Tuning a nanobody against a DUF4325 domain-containing protein

The starting design is a nanobody that sits against a largely helical face of a DUF4325 domain-containing protein from Alphaproteobacteria.

Target: MMMQTIDLDRLTGNGKVHNLSGHVRGLAARTEFGLDDLDTASAQVRVIVPDHVYSLSPSFVQGLFSASVKALGNNPATFFSHYEIVASELVRRQIDRAMLNITLDRDFTAN

Starting nanobody: DVQLQESGGGSVQAGGSLTLSCTASGLDLSKYIVGWYRQAPGKERELIATILPDGDTLYKDSVQGRFIITRDNTGDNTKSTVTLQMNRLKPEDTAVYYCNTLNLRRGTETWGQGTRVTVSS

Backbone model:
């Protein structure tokens, strides 16, 4: 199976943005990278977070990946078998925590 | 060869408490995301509590403040234990409770057999 790669550096304005935040921005990123189609494809998806990005907010991750979690059976194991996250240890932990919260069906924006 | 076993299930009246244990042989649970799921009759299995390798914990809103997940960090990676303390139990908590491990690097999981909890009104 082929691996598809998406690089979040496309969202950083040539490295000027260091923190990706906002639910609407996450949804826009999802559309730009075509994740709806990738979630139904058999190919794995590699997501690269460049080193100059220091954080992804919970709301951004929810906008980007909440629909993927649902499409992949609301199961974090299935999500991470489909998505390979390449990021700094700090950002990876942020993504892991956000994905578990999505699975727990918690509302980041209302809390 | 990894096996998970839940224990501590049983019957209790509403308002009571139970402690569930999840033990593993051949696996250091401190290196995995460990979750407690439950499945009530006629419903899908749902994640309700999880503990991350760094010790951070996350809870479903319906159990927040009533359930406490903890891990024994004694360092014997052949006899790891994660517990779920369940307080102020309600009839709606009646379910089979499962522990599982999640390997985020591989996207794989291991399940226990489940332990039944019945909360009578």
């Amino acid at each position: 199976m082929m691996m598809q790669t998406i690089d979040l550096d496309r969202l950083t304005g040539n490295g000027k943005v260091h923190n990706l935040s906002g639910h609407v921005r996450g949804l826009a990123a999802r559309t730009e990278f075509g994740l709806d189609d990738l979630d139904t494809a058999s190919a794995q998806v590699r997501v690269i977070v460049p080193d100059h990005v220091y954080s992804l907010s919970p709301s951004f991750v929810q906008g980007l990946f909440s629909a993927s979690v649902k499409a992949l059976g609301n199961n974090p194991a299935t999500f991470f078998s489909h998505y390979e996250i390449v990021a700094s240890e700090l950002v990876r932990r942020q993504i892991d925590r956000a994905m578990l919260n999505i699975t727990l069906d918690r509302d980041f924006t209302a809390n | 060869d990894v096996q998970l076993q839940e224990s501590g299930g049983g019957s209790v009246q509403a308002g009571g408490s139970l402690t569930l244990s999840c033990t593993a042989s051949g696996l250091d649970l401190s290196k995995y995301i460990v979750g407690w799921y439950r499945q009530a009759p006629g419903k899908e299995r749902e994640l309700i509590a999880t503990i991350l390798p760094d010790g951070d914990t996350l809870y479903k809103d319906s159990v927040q403040g009533r359930f406490i997940i903890t891990r024994d960090n004694t360092g014997d990676n052949t006899k790891s234990t994660v517990t779920l303390q369940m307080n102020r139990l309600k009839p709606e908590d009646t379910a089979v409770y499962y522990c599982n491990t999640l390997n985020l690097r591989r996207g794989t999981e291991t399940w226990g057999q489940g332990t039944r909890v019945t909360v009578s009104s």

Residues are numbered sequentially along each chain, not by an antibody scheme. All structures here are computed, and each change in binding reflects how a prediction model rates the variant's interface, not a measurement.

The binder's Ile33, Leu47, Leu52 and Leu58 cover a hydrophobic patch formed by target Leu100, Thr103 and Leu104. Binder Asp56 and Asp61 form salt bridges with target Arg97 and Arg106, while CDR3 lies over target Asn75, Pro76, Ala77, Phe80 and Asp96. Every swap is in the binder, and each trial is compared with the reference, the best design so far.

1. Problem: Binder Ile33 and Leu52 rest on target Leu100, and binder Leu104 on target Phe80 and Asp96. What does I33L/L52I/L104K do? Solution: It ranks far worse, and the model cannot place the binder reliably. A charged lysine may suit the target's aromatic ring poorly, but the two reshaped hydrophobic side chains could also be responsible.

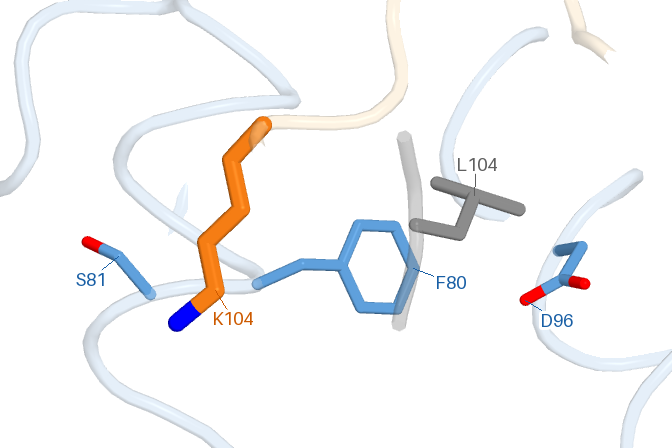
L104K laid onto the reference pose near target Phe80, Ser81 and Asp96, with the old side chain gray, the new one orange and target residues blue. Each close-up shows one of several predicted models, with close polar atoms joined by dashes; only those that persist from model to model count as bonds in the text.

2. Problem: In CDR2, Asp56 pairs with target Arg97, and Leu58 touches target Arg97, Leu100, Asn101 and Leu104. How does D56F/L58D fare? Solution: Predicted affinity is far lower, with no dependable pose. The swaps remove a salt-bridge partner and put a charge against leucines, and either could be costly.

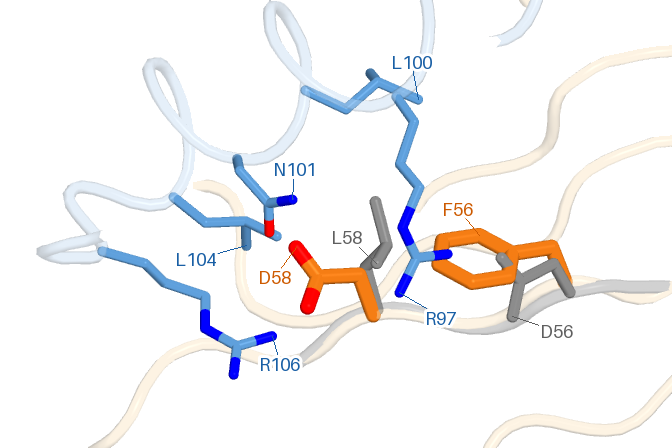
D56F/L58D laid onto the reference pose near target Arg97, Leu100, Asn101 and Leu104.

3. Problem: Binder Tyr59 grazes target Leu104 and Arg106, binder Leu104 meets target Phe80 and Asp96, and binder Glu109 hydrogen-bonds to target Asn75 beside Ala77. What follows from Y59K/L104Y/E109N? Solution: The variant is predicted to bind far worse, and its placement is uncertain. Tyrosine may crowd the site, or asparagine may fall short of target Asn75.

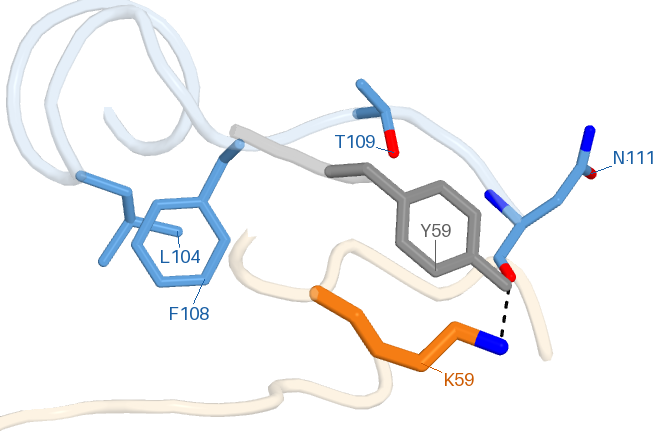
Y59K with target Leu104, Phe108, Thr109 and Asn111.

4. Problem: What if those binder residues, Tyr59 at the rim and Leu104 on target Phe80 and Asp96, both become tryptophan in Y59W/L104W? Solution: This is predicted to diminish binding. Both rings keep their predecessors' neighbours, so the added bulk finds no new partner, though the contacts do not explain the loss.

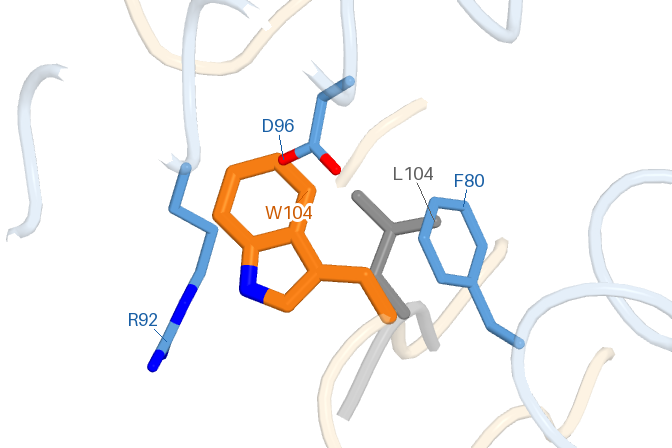
L104W with target Phe80, Arg92 and Asp96.

5. Problem: In CDR3, Leu102 lies on target Pro76 and Ala77, Leu104 on target Phe80 and Asp96, and Gly107 brushes target Ala77, Phe80 and Ser81. Does L102W/L104K/G107V help? Solution: It ranks far worse and yields no trustworthy complex. Added bulk and charge may keep the loop from settling against the target.

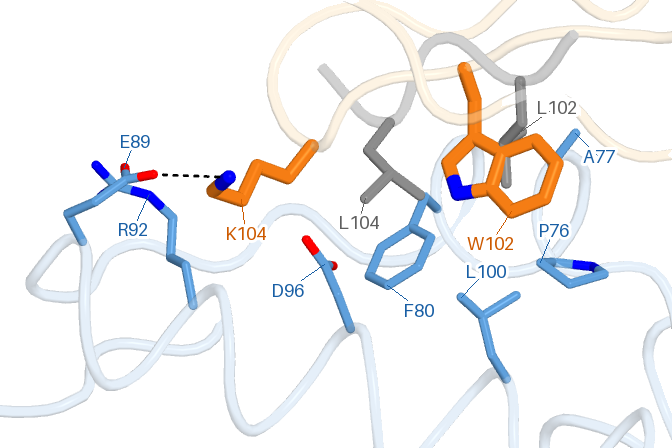
L102W and L104K with target Pro76, Ala77, Phe80 and Asp96.

6. Problem: Consider D56E/L102A/G107A, which alters the partner of target Arg97, the leucine on target Pro76 and Ala77, and the glycine near target Phe80. Better or worse? Solution: Predicted affinity is lower. Binder Glu56 keeps the salt bridge, and the backbone of binder Tyr59 gains a hydrogen bond to target Arg106. However, binder Ala102 and Glu109 lack the earlier packing against target Ala77, which may loosen CDR3.

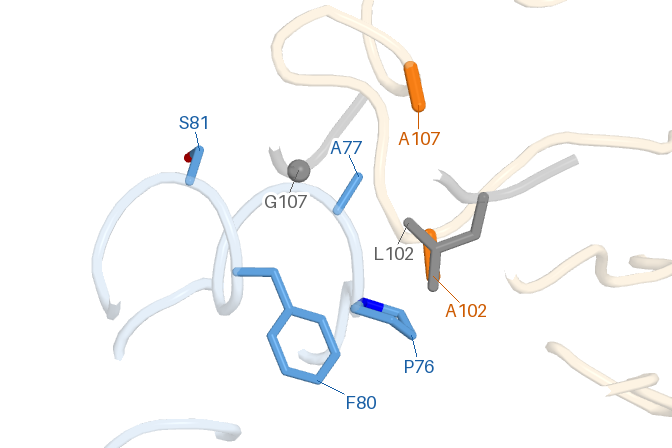
L102A and G107A with target Pro76, Ala77, Phe80 and Ser81.

7. Problem: Binder Tyr59 only skims target Leu104 and Arg106. What does Y59R do alone? Solution: It ranks worse. The pose shifts, and Arg59 hydrogen-bonds to Thr109 and Asn111 in the target's tail. Binder Leu47 leaves target Thr103 and Leu104 for Phe108, apparently a poor exchange for its place on the helix.

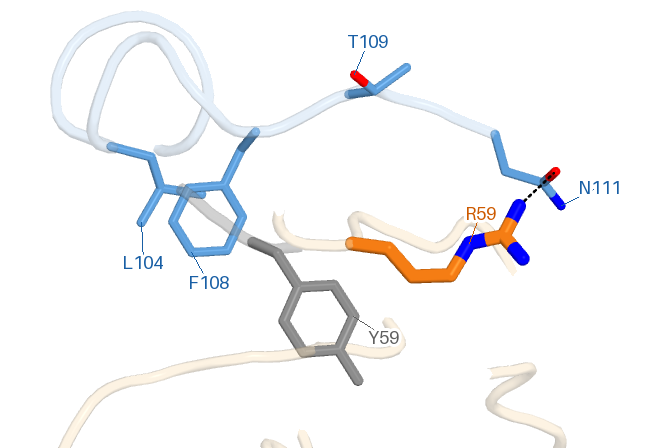
Y59R with target Leu104, Phe108, Thr109 and Asn111.

8. Problem: Binder Glu109 hydrogen-bonds to target Asn75 and leans on Ala77. What happens when E109Q removes its charge? Solution: The swap is predicted to be deleterious. Gln109 holds no lasting contact, the binder shifts toward the target's tail, and binder Lys60 loses its bond to the backbone of target Leu104. In this design, the glutamate seems to help fix the pose.

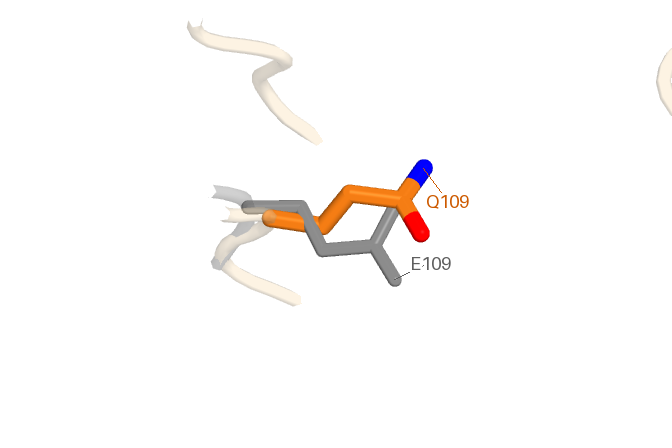
E109Q, with the old binder laid onto the new pose and no target residue close enough to draw.

9. Problem: Binder Arg106 and Thr108 lightly touch target Ser81 and Ala77, respectively, while binder Glu109 bonds to target Asn75. How does R106P/T108L/E109N compare? Solution: It is predicted to bind far worse, with no settled pose. Proline could distort the loop and asparagine shortens its reach, but the effects cannot be separated.

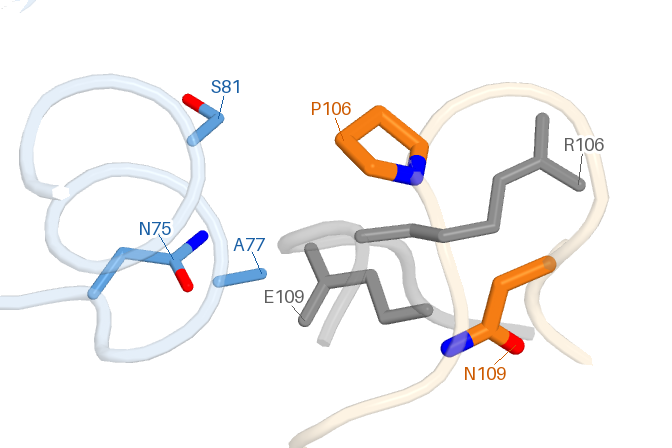
R106P and E109N laid onto the reference pose near target Asn75, Ala77 and Ser81.

10. Problem: L102P/R106E/E109G replaces the binder's contacts with target Pro76 and Ala77, Ser81, and Asn75. What is the net effect? Solution: It is predicted to be neutral, so the reference stays. Binder Glu106 and Gly109 make no steady contact, and binder Leu104 leaves target Phe80 and Asp96. In apparent compensation, binder Pro102 reaches target Phe80, binder Ile33 meets target Phe80 and Asp96, and binder Asp54 pairs with target Arg93.

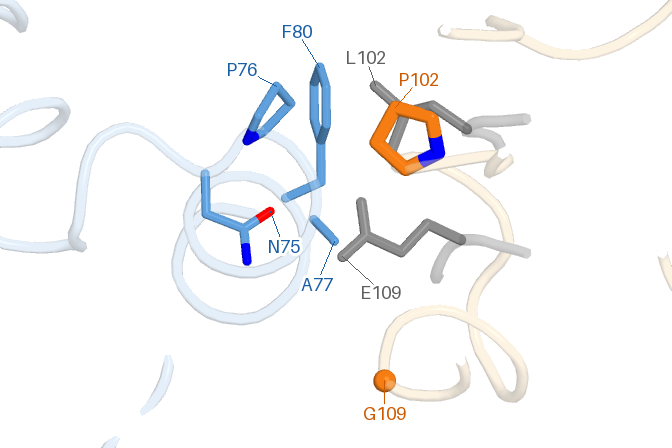
L102P and E109G with target Asn75, Pro76, Ala77 and Phe80.

11. Problem: What if E109R reverses the charge of the binder residue touching target Asn75 and Ala77? Solution: Predicted affinity falls steeply, and no reliable pose emerges. A long, positive side chain probably fits this spot poorly.

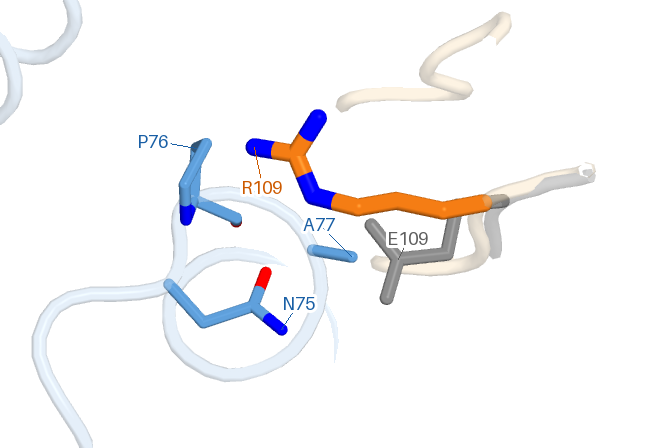
E109R laid onto the reference pose near target Asn75, Pro76 and Ala77.

12. Problem: Binder Asp56 pairs with target Arg97, and binder Gly107 hovers by target Ala77, Phe80 and Ser81. What comes of lengthening both with D56E/G107K? Solution: The pair is predicted to boost binding and becomes the reference. Glu56 keeps the salt bridge and also lies along target Arg97, which binder Leu58 releases, while Lys107 rests on target Phe80. Either added contact could account for the gain.

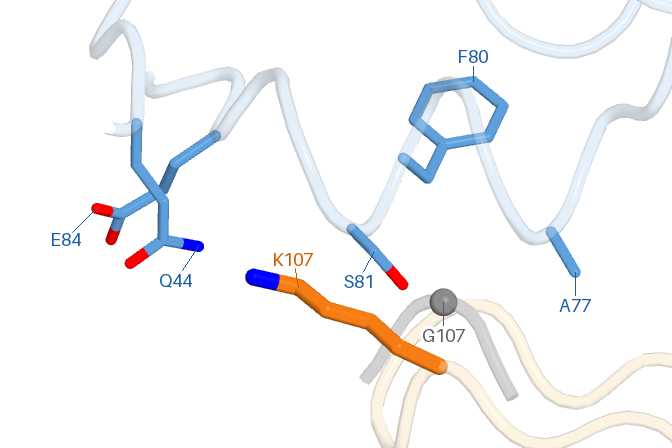
G107K with target Ala77, Phe80, Ser81 and Glu84.

13. Problem: Binder Ile33 touches target Leu100, binder Lys107 target Phe80, and binder Glu109 target Asn75 and Ala77. Where does I33T/K107A/E109Q land? Solution: It ranks better and is carried forward. Thr33 and Gln109 keep the old contacts, and Ala107 fits against target Phe80 and Ser81. Binder Arg105 gains a salt bridge to target Glu89, and the backbone of binder Leu104 bonds to target Arg92, though binder Asp61 loses target Arg106. CDR3 appears better seated. E109Q ranked worse alone, so its effect may depend on its neighbours.

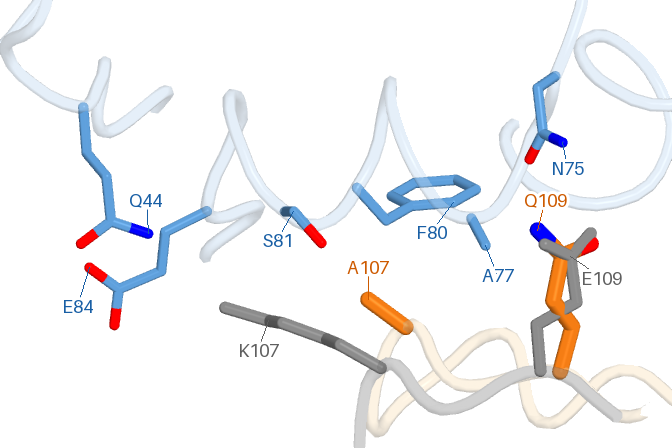
K107A and E109Q with target Asn75, Ala77, Phe80 and Ser81.

14. Problem: Binder Leu52 and Leu58 share target Leu100, and Leu58 also reaches target Asn101 and Leu104. Can L52M/L58H take over? Solution: The variant is predicted to bind far worse and cannot be placed with confidence. Polar histidine may cover the leucine patch poorly, although methionine could contribute to the loss.

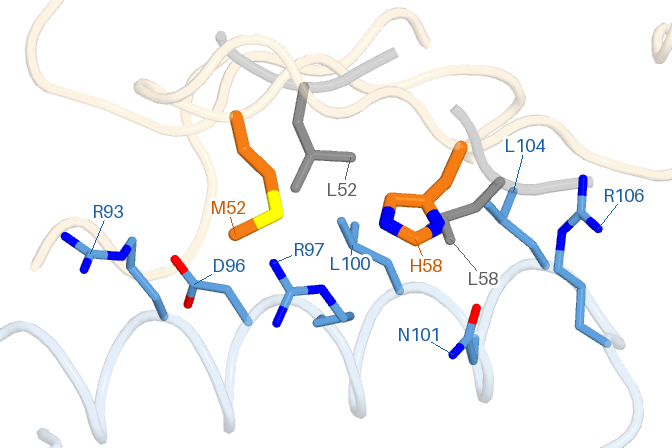
L52M/L58H with target Arg97, Leu100, Asn101 and Leu104.

15. Problem: Binder Thr50 grazes target Leu100 and Leu104. Binder Arg105 pairs with target Glu89 and Asp96 and lies against Arg92, close to the like charges of target Arg92 and Arg93. What does T50I/R105S do? Solution: It ranks far worse, without a credible pose. Serine cannot keep the two salt bridges, but this trial does not separate that loss from the isoleucine's effect.

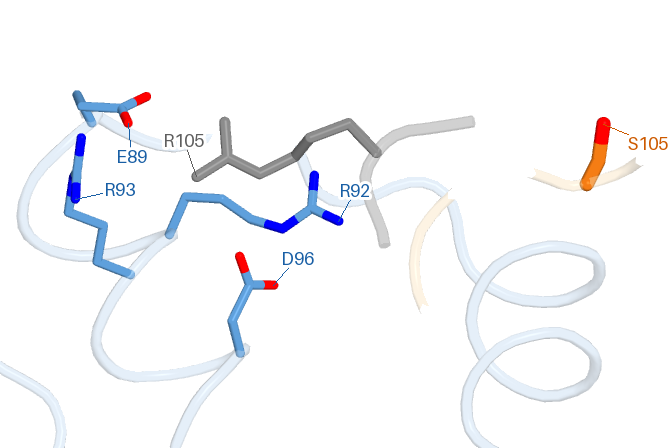
R105S laid onto the reference pose near target Glu89, Arg92, Arg93 and Asp96.

16. Problem: Binder Leu102 still lies on target Pro76 and Ala77. What does trimming it with L102A achieve? Solution: Predicted affinity is higher, making this the reference. Ala102 merely brushes target Ala77, but binder Leu104 now reaches target Pro76 and binder Tyr37 hydrogen-bonds to target Asn75. Less bulk seems to let the neighbours close in. The same swap was part of a worse variant in trial 6, so context probably matters.

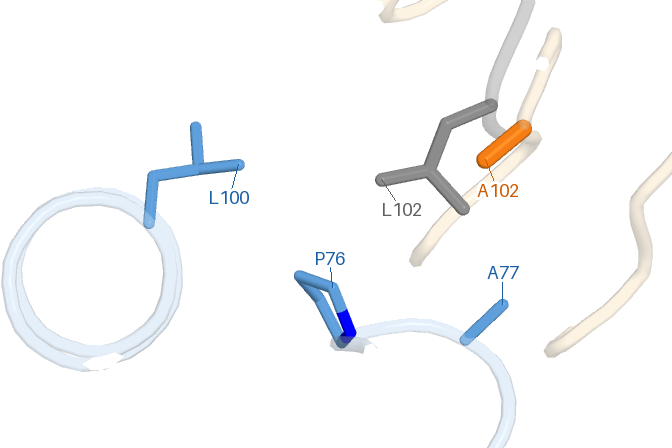
L102A with target Pro76, Ala77 and Leu100.

17. Problem: Binder Thr50 makes only glancing contact with target Leu100 and Leu104. How does T50I fare alone? Solution: It is predicted to be strongly deleterious, leaving the pose uncertain. Despite the hydrophobic surroundings, there may be no room for isoleucine, or the threonine hydroxyl may support the binder's own structure. This swap could suffice to explain trial 15.

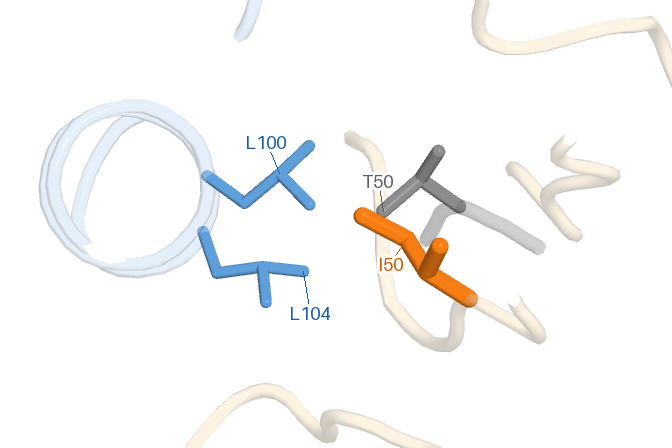
T50I with target Leu100 and Leu104.

18. Problem: Binder Leu58 covers target Leu100 and Leu104, and binder Tyr59 skims target Leu104 and Arg106. Binder Leu104 touches target Pro76, Phe80 and Asp96, with its backbone bonded to target Arg92. Is L58M/Y59F/L104V tolerated? Solution: It ranks far worse. Met58 trades target Leu104 for Arg97, and Val104 loses target Pro76 and Arg92. Binder Ala107 comes away from target Phe80 and Ser81, and binder Gln109 loses its bond to target Asn75. Even these mild swaps appear to unseat CDR3.

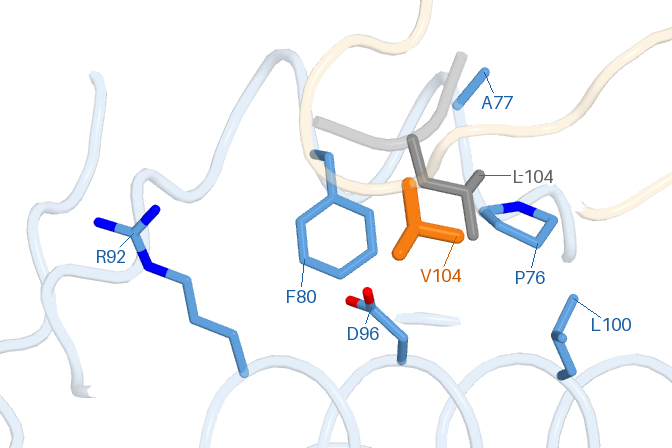
L104V with target Pro76, Phe80, Arg92 and Asp96.

19. Problem: Binder Leu58 and Leu104 have those same contacts, and binder Asn100 just reaches target Asn75. What about L58I/N100D/L104F? Solution: The trio is predicted to diminish binding greatly, and no convincing complex forms. Altered shape at either leucine, or the new charge, could be the cause.

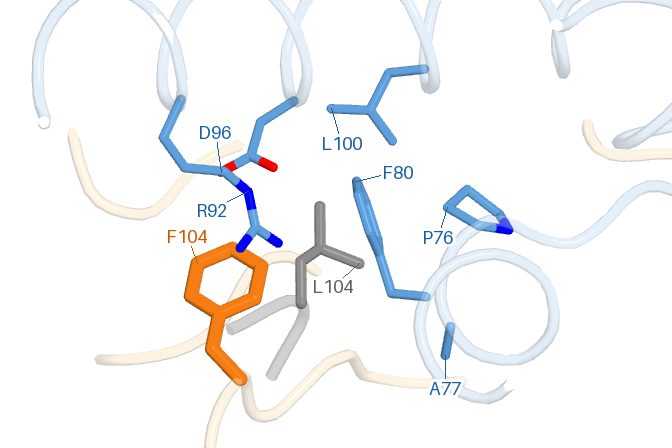
L104F laid onto the reference pose near target Pro76, Phe80, Arg92 and Asp96.

The best design comes from trial 16 and differs from the start by I33T/D56E/L102A/G107A/E109Q. It ranks far better than the start, and its interface is predicted with confidence.

Final nanobody: DVQLQESGGGSVQAGGSLTLSCTASGLDLSKYTVGWYRQAPGKERELIATILPDGETLYKDSVQGRFIITRDNTGDNTKSTVTLQMNRLKPEDTAVYYCNTANLRRATQTWGQGTRVTVSS

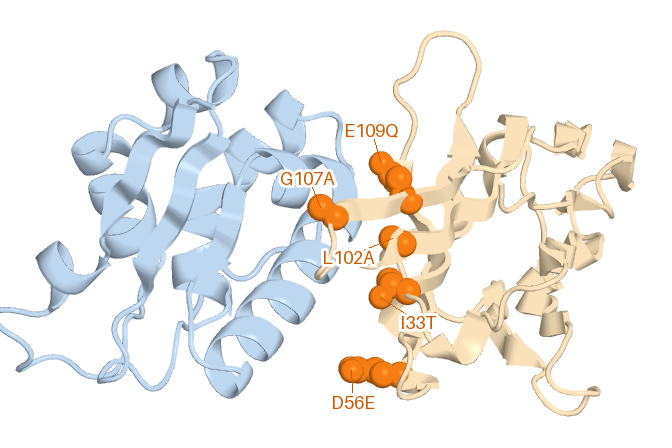
The final complex, with the target pale blue, the binder pale orange and the side chains that differ from the start as orange spheres.

What does this target want? The predictions favor hydrophobic cover for target Leu100, Thr103 and Leu104, supplied by binder Leu47, Leu52 and Leu58 with help from Thr33. Around that patch, they favor an acidic side chain at binder position 56 for target Arg97, and binder Lys60 bonding to the backbone of target Leu104.

In CDR3, they favor leucine at 104 against target Pro76, Phe80 and Asp96, small alanines at 102 and 107, and arginine at 105 facing target Glu89 and Asp96. Binder Gln109, Tyr37 and Glu44 supply hydrogen bonds to the target's polar edge at Asn74, Asn75 and Thr78.

The clearest swaps to avoid are T50I, Y59R and E109R, each of which ranked worse on its own. Every variant replacing binder Leu52, Leu58 or Leu104 also ranked worse, though always alongside other swaps. Close fit appears to count for more than bulk, and a swap is best judged together with its neighbours.